Client: What is the starting design, and how does it sit on its target?

Consultant: It is a nanobody (VHH) modelled against a DUF1877 family protein from a Planctomycetales bacterium. The structures are predictions, and each effect on binding comes from calculation rather than measurement.

Client: Here is the target sequence, possibly one domain of the protein: MSVESGLGRGAYIVLTREDAKELFSQEGDAAVRTVAERLRNSKKHIELDLVLECGTSWDPIHRALTDGTLNQDVEDFPLDHCVLGGKRLHEGKDFEAILIRPDIVPHVAAGMHDLKRAEFTERYMALDPAAYGKQPTEAEGDETWAMLKLIRQLFEDAGNEHAAVLFTVAR

And here is the starting nanobody: EVKLVESGGGLVQPGGSLRLSCAASGSLSGFYVVGWYRQTPGKQRDLVADISNNGITRYGDSVKGRFTISRDNTKNTVYLQMNSLKPEDTAVYYCYGYSRGGDDYWGQGTQVTVSS

The two are predicted to dock like this:
């Protein structure tokens, strides 16, 4: 059974050391999910611009930056770490909680910085509609690129603060 | 089981040089990023230098121009050439690796002391 792509709304969260420590101490998917959801909805984190809601754009971003699929195990560092490629904090497939450690965040940011708009657009427009579940369009491509730029800025800012980044989505 | 083992630390005069080595017990190709951090008592570990699997390097601000990181995949070893050493470089130096599975690995550390 495949998960319907693009239906889950994802978020990136910049983590303090205390946040990351708390997440690593959790046992089991339910406990990890509870902490991730709390951080995503934290008034403190939101007011400090530590939460970026990316909607469904994470799906076409991961596909375009890797192999056209939502494969979490593609080995294409650093771009495979933009969405699904980091340290998985979950065992099941009901949600994603993917951690990029502080020491790695700058490498992922550099990879996104080096990616040109034209290259991204070409990869996005080349997505197979059967695998992607819809026809790529220029309008969606432009929106997806705009979101990728915000994600890049979040990684750059997190890197400057020596912070980890969490990606999370419920599927 | 992968282990990272540092060597080359020691006592050196200001202005001197040292070359640190970090040997990986497994294949170095299994790491996306390898590098060096250092720690002085009472402080957090600070980046000294790291290098990605595609050759992109990063350096801490205080060591730019004096230190050089390199990797030799055939010897499964990462090197840190430290030139123009200052007393402020005195620290425990740790080898660091980030693997394909998203795990990190740390060596046991080697002491570098810069003193006259």
């Amino acid at each position: 059974m495949s998960v319907e792509s693009g239906l889950g709304r994802g978020a990136y969260i910049v983590l303090t050391r205390e946040d990351a420590k708390e997440l690593f101490s959790q046992e089991g998917d339910a406990a990890v999910r509870t902490v991730a959801e709390r951080l995503r909805n934290s008034k403190k984190h939101i007011e400090l611009d530590l939460v970026l809601e990316c909607g469904t754009s994470w799906d076409p971003i991961h596909r375009a930056l890797t192999d056209g699929t939502l494969n979490q195990d593609v080995e294409d560092f650093p771009l495979d770490h933009c969405v699904l490629g980091g340290k998985r904090l979950h065992e099941g497939k009901d949600f994603e909680a993917i951690l990029i450690r502080p020491d790695i965040v700058p490498h992922v940011a550099a990879g996104m910085h080096d990616l040109k708009r034209a290259e991204f657009t070409e990869r996005y427009m080349a997505l197979d509609p059967a695998a992607y579940g819809k026809q790529p369009t220029e309008a969606e491509g432009d929106e997806t690129w705009a979101m990728l730029k915000l994600i890049r800025q979040l990684f750059e800012d997190a890197g400057n603060e020596h912070a980890a980044v969490l990606f999370t989505v419920a599927r | 089981e992968v282990k990272l083992v540092e060597s080359g630390g020691g006592l050196v005069q200001p202005g001197g040089s040292l070359r640190l080595s970090c040997a990986a017990s497994g294949s170095l190709s299994g790491f996306y990023v390898v590098g060096w951090y250092r720690q002085t008592p009472g402080k957090q570990r600070d980046l000294v230098a790291d290098i990605s699997n595609n050759g992109i390097t990063r350096y801490g601000d205080s060591v730019k121009g004096r230190f050089t990181i390199s990797r030799d995949n055939t010897k499964n070893t990462v090197y840190l050439q430290m030139n123009s050493l200052k007393p402020e470089d005195t620290a425990v130096y740790y080898c660091y690796g980030y693997s394909r599975g998203g795990d990190d690995y740390w060596g046991q550390g080697t002491q570098v002391t810069v003193s006259s």

Consultant: Numbering runs sequentially along each chain, with no antibody scheme. In CDR1, the binder's Tyr32 rests on target Phe77 and His81, and Val33 on target Phe77, Ile104 and His107. In CDR2, Asp50 and Arg58 hydrogen bond to target His107. Framework Tyr37 and CDR3 Tyr96 meet target Asp103, while Tyr98 lies against target His81 and Ile104. Further along CDR3, the binder's Arg100, Asp103 and Asp104 form salt bridges with the target's loop residues Glu75, Lys87 and Arg101, respectively.

Client: What does Gly102Ala do in CDR3?

Consultant: Predicted affinity rises, and this variant becomes the running best. Glycine only grazes target Lys87 and Arg101, whereas alanine packs against the target loop at Gly86 and Lys87. Its methyl group probably fills a little empty space, and it may also steady CDR3.

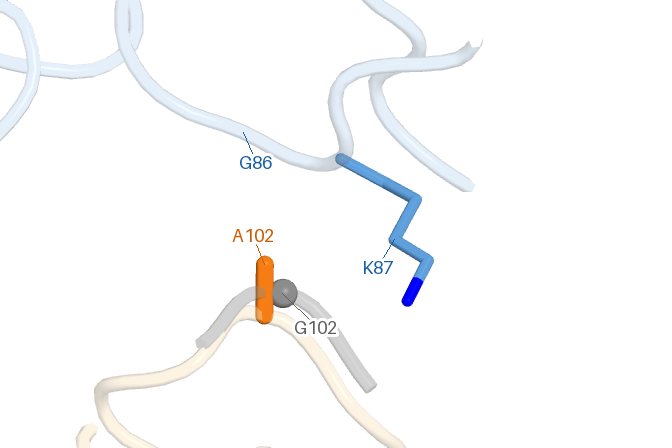
Gly102Ala beside target Gly86 and Lys87, with the old residue in gray, the new one in orange and target residues in blue. Dashes in these pictures mark polar contacts in a single prediction; the text goes by what most predictions agree on, which may be fewer bonds.

Client: And Ala102Lys at the same position?

Consultant: It scores above the alanine variant and is carried forward. Lysine keeps the packing on target Gly86 and Lys87 and extends it to Gly85. It also hydrogen bonds to the backbone of target Gln72 and Gly85 and forms a salt bridge with Asp73. A long chain with a positive tip seems well suited to reaching these polar groups.

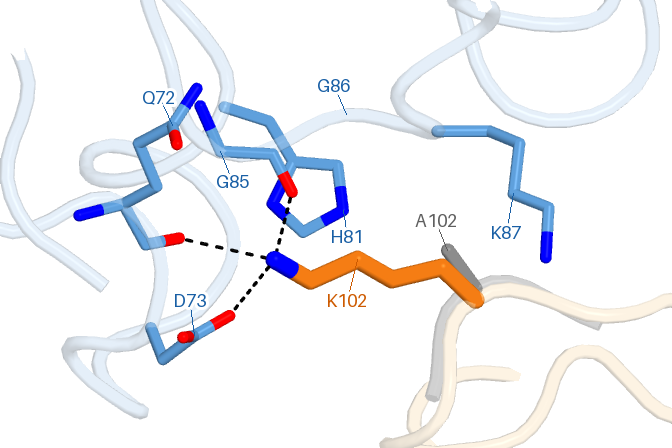
Ala102Lys among target Gln72, Asp73, His81, Gly85, Gly86 and Lys87.

Client: What about Thr57Glu in CDR2?

Consultant: Predicted affinity is essentially unchanged, so the running best stands. Neither threonine nor glutamate makes lasting contact with the target, which leaves the new charge without an evident partner.

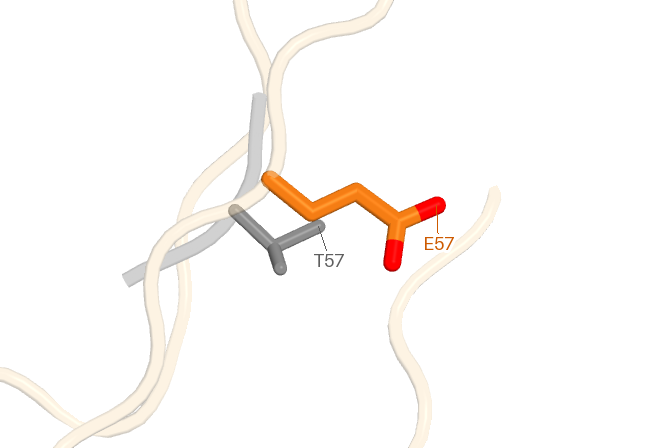
Thr57Glu, with no target residue near enough to be drawn.

Client: How does Tyr98Arg fare in CDR3?

Consultant: It scores far below the running best and is dropped. Tyrosine hydrogen bonds to target His81 and packs against both His81 and Ile104, which sit in helices. With arginine, the complex cannot be modelled reliably, so there are no new contacts to interpret. A flexible, charged chain is plausibly a poor replacement for a flat ring on this partly hydrophobic patch.

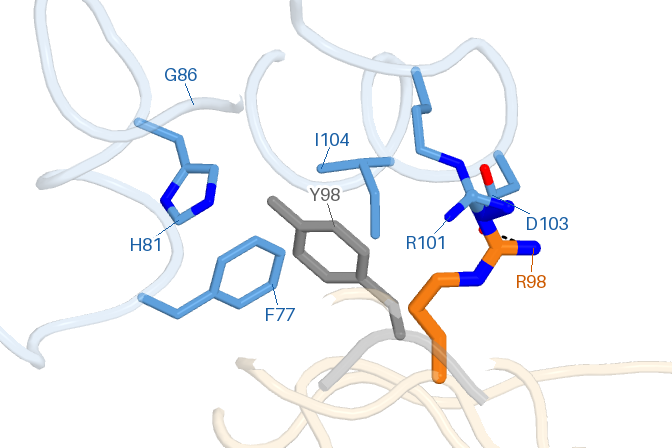
Tyr98Arg near target Phe77, His81, Arg101, Asp103 and Ile104.

Client: What happens with Arg58Ser in CDR2?

Consultant: Predicted affinity falls, and arginine stays. It lies along target Pro106 and His107, hydrogen bonding to His107 and to the backbone of target Asp103. Serine appears too short for that job and only brushes Pro106 and His107. The binder's Lys102 gains a hydrogen bond to the backbone of target Gly86, but that does not make up the difference.

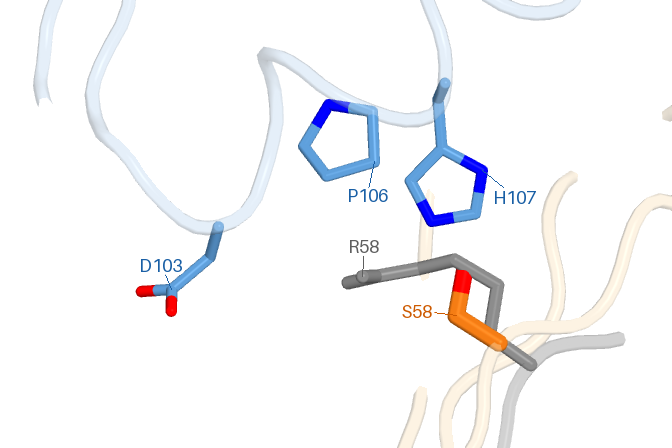
Arg58Ser beside target Asp103, Pro106 and His107.

Client: Suppose Val33Asp in CDR1 comes together with Asn53Leu in CDR2.

Consultant: Predicted affinity falls sharply, and neither is kept. Aspartate hydrogen bonds to target His107 but gives up valine's packing on Phe77 and Ile104, and the binder's Arg58 loses its hold on His107. At position 53, a faint contact with target Phe77 disappears. Putting a charge against hydrophobic residues is a likely cost, though the two substitutions cannot be judged separately.

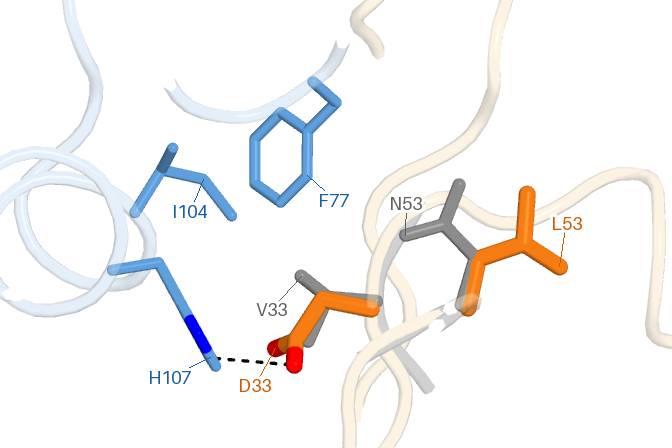
Val33Asp and Asn53Leu with target Phe77, Ile104 and His107.

Client: What about Tyr32Lys with Tyr98Ala?

Consultant: The pair scores far below the running best and is set aside. It removes the ring that rests on target Phe77 and His81 along with the ring on His81 and Ile104, and no dependable binding arrangement emerges. Given the Tyr98Arg result, losing Tyr98 might be enough, so this says little about lysine at position 32.

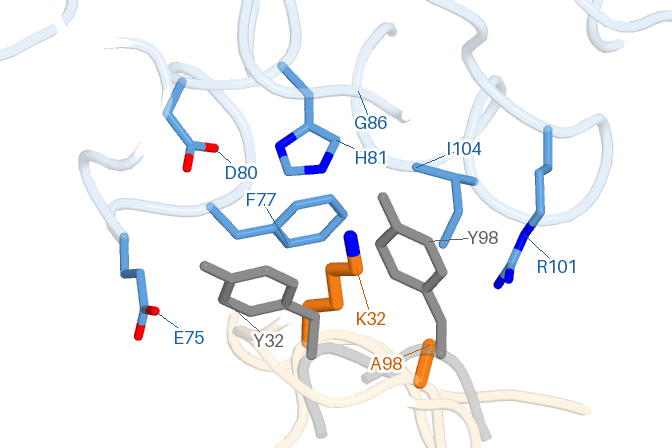
Tyr32Lys and Tyr98Ala near target Glu75, Phe77, His81 and Ile104.

Client: And Asp104Tyr in the binder's CDR3?

Consultant: It scores about level with the running best and is not adopted. Aspartate forms a salt bridge with target Arg101 but also sits near the like charge of target Asp103. Tyrosine gives up both the attraction and the repulsion and packs on target Arg101 and Ile104, while the binder's Tyr96 loses a hydrogen bond to target Asp103. The gains and losses may simply cancel.

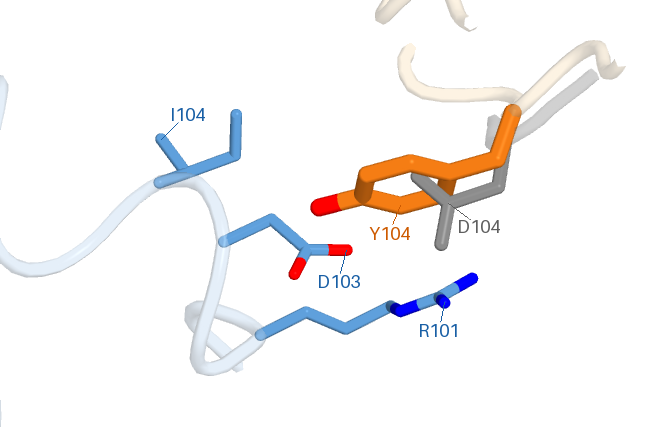
The binder's Asp104Tyr beside target Arg101, Asp103 and Ile104.

Client: How does Tyr98Gln do?

Consultant: Predicted affinity falls steeply, so tyrosine remains. The model finds no convincing placement for this variant. Glutamine is uncharged and can hydrogen bond, so arginine's charge is unlikely to be the whole explanation at this position. Both substitutions remove the aromatic surface that lies against target His81 and Ile104.

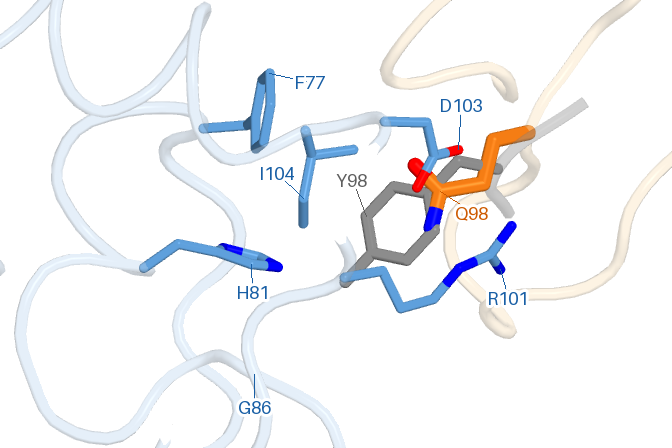
Tyr98Gln near target Phe77, His81 and Ile104.

Client: What does Tyr96Arg do, at the base of CDR3?

Consultant: Predicted affinity holds roughly steady, and the running best is unchanged. Tyrosine packs against target Asp103 and hydrogen bonds to it. Arginine makes a salt bridge there instead, but it also brings positive charge close to target Arg101. With opposite charges side by side on the target, attraction to one may be offset by repulsion from the other.

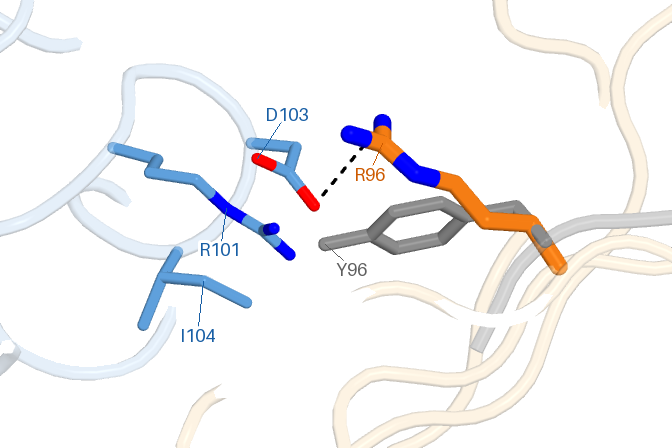
Tyr96Arg beside target Arg101, Asp103 and Ile104.

Client: And Arg58Glu combined with Tyr98Val?

Consultant: This variant scores far below the running best and is discarded. It replaces the arginine that spans target Asp103, Pro106 and His107, as well as the tyrosine on His81 and Ile104. The predicted complex is too uncertain to show what the new side chains do. Each position has already proved sensitive alone, so either substitution could be responsible.

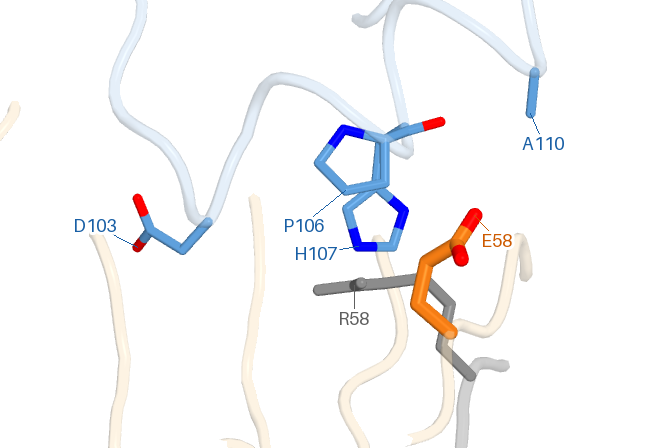
The Arg58Glu substitution of this pair, with target Asp103, Pro106, His107 and Ala110.

Client: What about Tyr32Ala in CDR1?

Consultant: There is little change in predicted affinity, and tyrosine is retained. Alanine still touches target Phe77 but no longer reaches His81. Several CDR2 contacts appear, including a hydrogen bond from the binder's Asn53 to the backbone of target Phe77, while Val33, Tyr96 and Tyr98 each lose some packing. The binder seems to settle slightly differently, at no net cost.

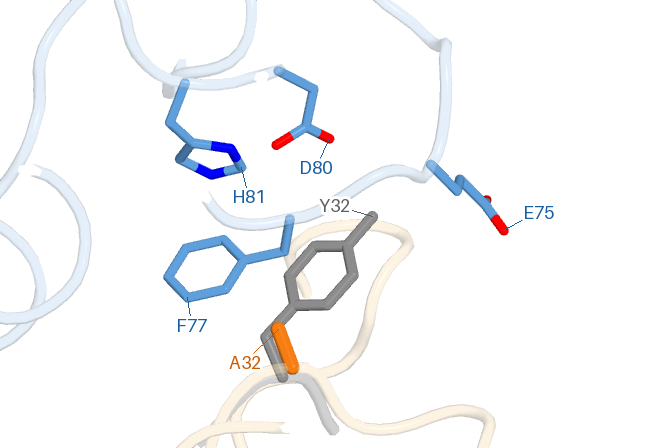
Tyr32Ala near target Glu75, Phe77, Asp80 and His81.

Client: What comes of Ile56Val in CDR2 with Asp104Ile in CDR3?

Consultant: Predicted affinity rises, and both substitutions enter the running best. Position 56 only skims target His107 before and after. The binder's new Ile104 packs on target Arg101, without aspartate's salt bridge or its closeness to target Asp103. Target Arg101 now forms a salt bridge with the binder's Asp103 and a hydrogen bond with the backbone of Lys102. Meanwhile, the binder's Tyr96 lets go of target Asp103, and Lys102 loses its bond to target Gln72.

Client: Which substitution accounts for that?

Consultant: Neither is tested alone. The rearrangement around target Arg101 suggests position 104, but that is an inference. Removing the charge cannot be the full story, since Asp104Tyr also does so and brings no gain.

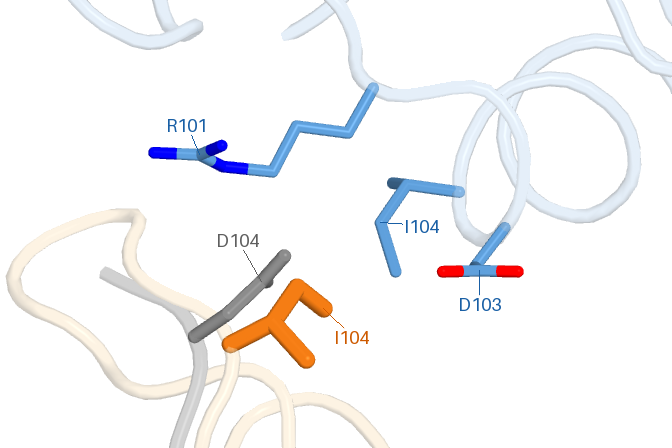
The Asp104Ile substitution of this pair, with target Arg101, Asp103 and Ile104.

Client: How does Thr57Glu behave in this new background?

Consultant: It again scores about the same as the running best and is left out. Position 57 still has no stable contact with the target, whichever side chain it carries.

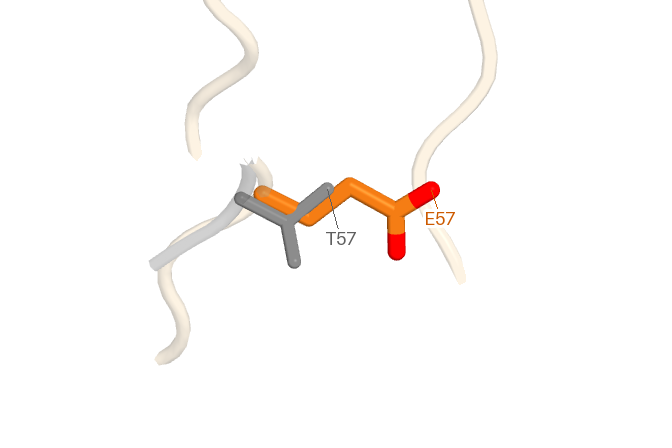
Thr57Glu in the updated design, with no target residue close enough to show.

Client: What about Val33Leu together with Lys102Asp?

Consultant: A large fall in predicted affinity follows, and both are rejected. Leucine keeps contact with target His107 but loses Phe77 and Ile104, perhaps because its shape fits less well than valine's. Aspartate at 102 still packs on target Gly86 and Lys87, but lacks lysine's contact with His81 and its hydrogen bond to the Gly85 backbone. It also reverses the charge near target Asp73. Either substitution, or both, could explain the result.

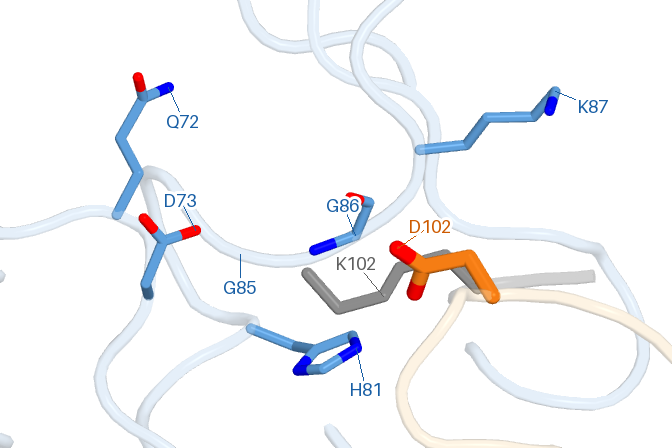
The Lys102Asp substitution of this pair, among target Gln72, Asp73, His81, Gly85, Gly86 and Lys87.

Client: And Tyr32Leu?

Consultant: Predicted affinity barely moves, so the running best stays. Leucine keeps the packing on target Phe77 and loses His81, while the binder's Arg100 gains packing against target Glu75. As with alanine, the contact between position 32 and His81 looks dispensable.

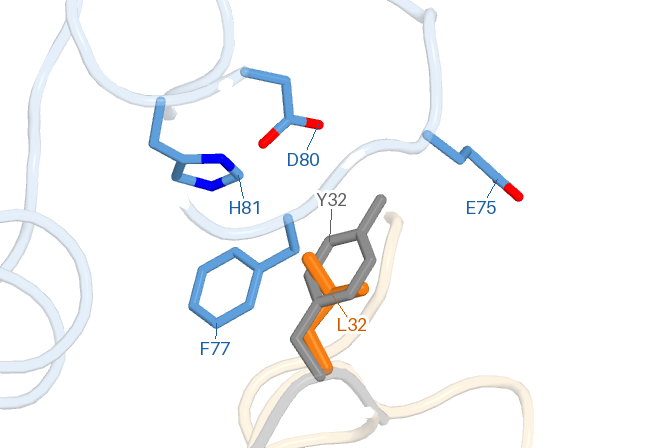
Tyr32Leu beside target Glu75, Phe77, Asp80 and His81.

Client: How about Arg58Glu with Asp103Leu in the binder's CDR3?

Consultant: That variant scores far below the running best and is not taken forward. Glutamate still lies on target Pro106 and His107, but without arginine's hydrogen bonds. Leucine cannot make aspartate's salt bridges to target Lys87 and Arg101, and it hardly reaches Lys87. The binder's Lys102 regains its salt bridge with target Asp73 but loses its backbone bond to Arg101. Polar contacts vanish at both substituted positions, so the cost cannot be assigned to one.

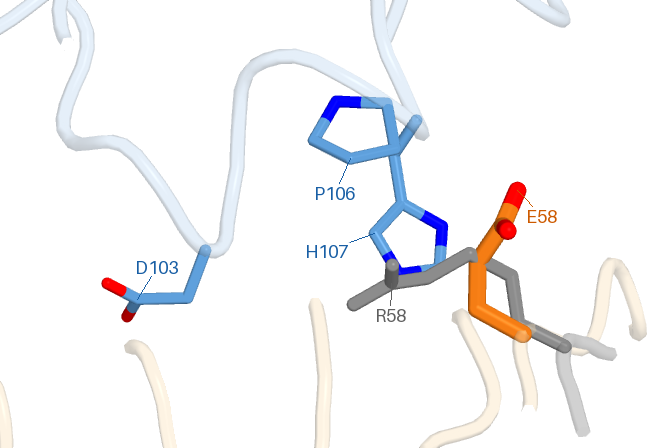
The Arg58Glu substitution of this pair, beside target Asp103, Pro106 and His107.

Client: What does Tyr32Phe do?

Consultant: It scores on a par with the running best, which stays as it is. Phenylalanine preserves the packing on target Phe77 and His81 and adds contact with Glu75, as does the binder's Arg100. The tyrosine hydroxyl appears unnecessary, and the extra packing brings no clear benefit.

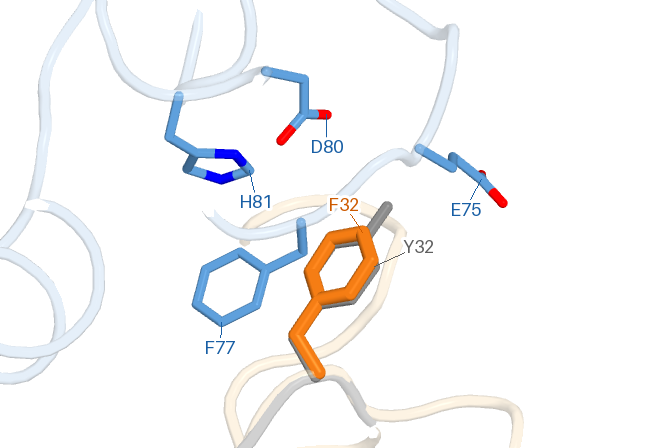
Tyr32Phe with target Glu75, Phe77, Asp80 and His81.

Client: Which design is best overall?

Consultant: The one carrying Ile56Val, Gly102Lys and Asp104Ile. Its predicted affinity is far above that of the starting design, and its interface is modelled with confidence.

Its sequence is: EVKLVESGGGLVQPGGSLRLSCAASGSLSGFYVVGWYRQTPGKQRDLVADISNNGVTRYGDSVKGRFTISRDNTKNTVYLQMNSLKPEDTAVYYCYGYSRGKDIYWGQGTQVTVSS

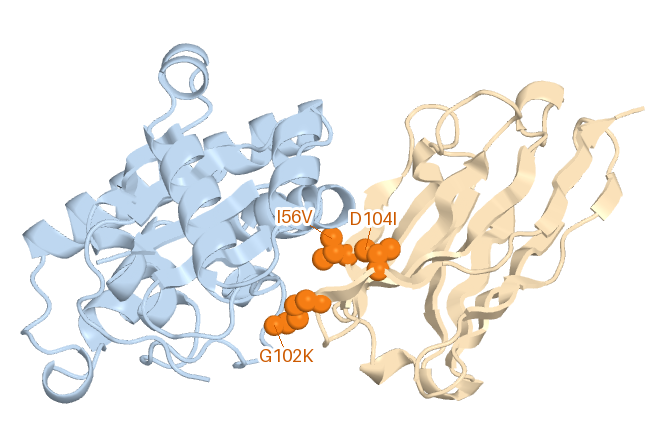
The whole final complex, with the target in pale blue, the binder in pale orange and side chains that differ from the start as orange spheres.

Client: So what does this target want from a binder?

Consultant: The predictions favor a tyrosine at binder position 98, covering target Phe77, His81 and Ile104, and an arginine at 58, long enough to pack and hydrogen bond along the helix bearing Pro106 and His107. At 102 they favor lysine, which reaches into the target loop around Gly85 and Gly86.

With less certainty, because the evidence comes from paired substitutions, they favor a compact hydrophobic valine at binder position 33, an aspartate at 103 bridging target Lys87 and Arg101, and an isoleucine at 104 packed against Arg101. The binder's Tyr37, Asp50 and Arg100 add polar contacts but are never varied. Position 32 accepts alanine, leucine or phenylalanine, 57 accepts glutamate and 96 accepts arginine, all without predicted gain.

On these predictions, avoid removing the ring at binder position 98 or shortening the side chain at 58. Be wary, too, of acidic residues at 33, 58 or 102, of leucine at 33, and of losing the negative charge at 103.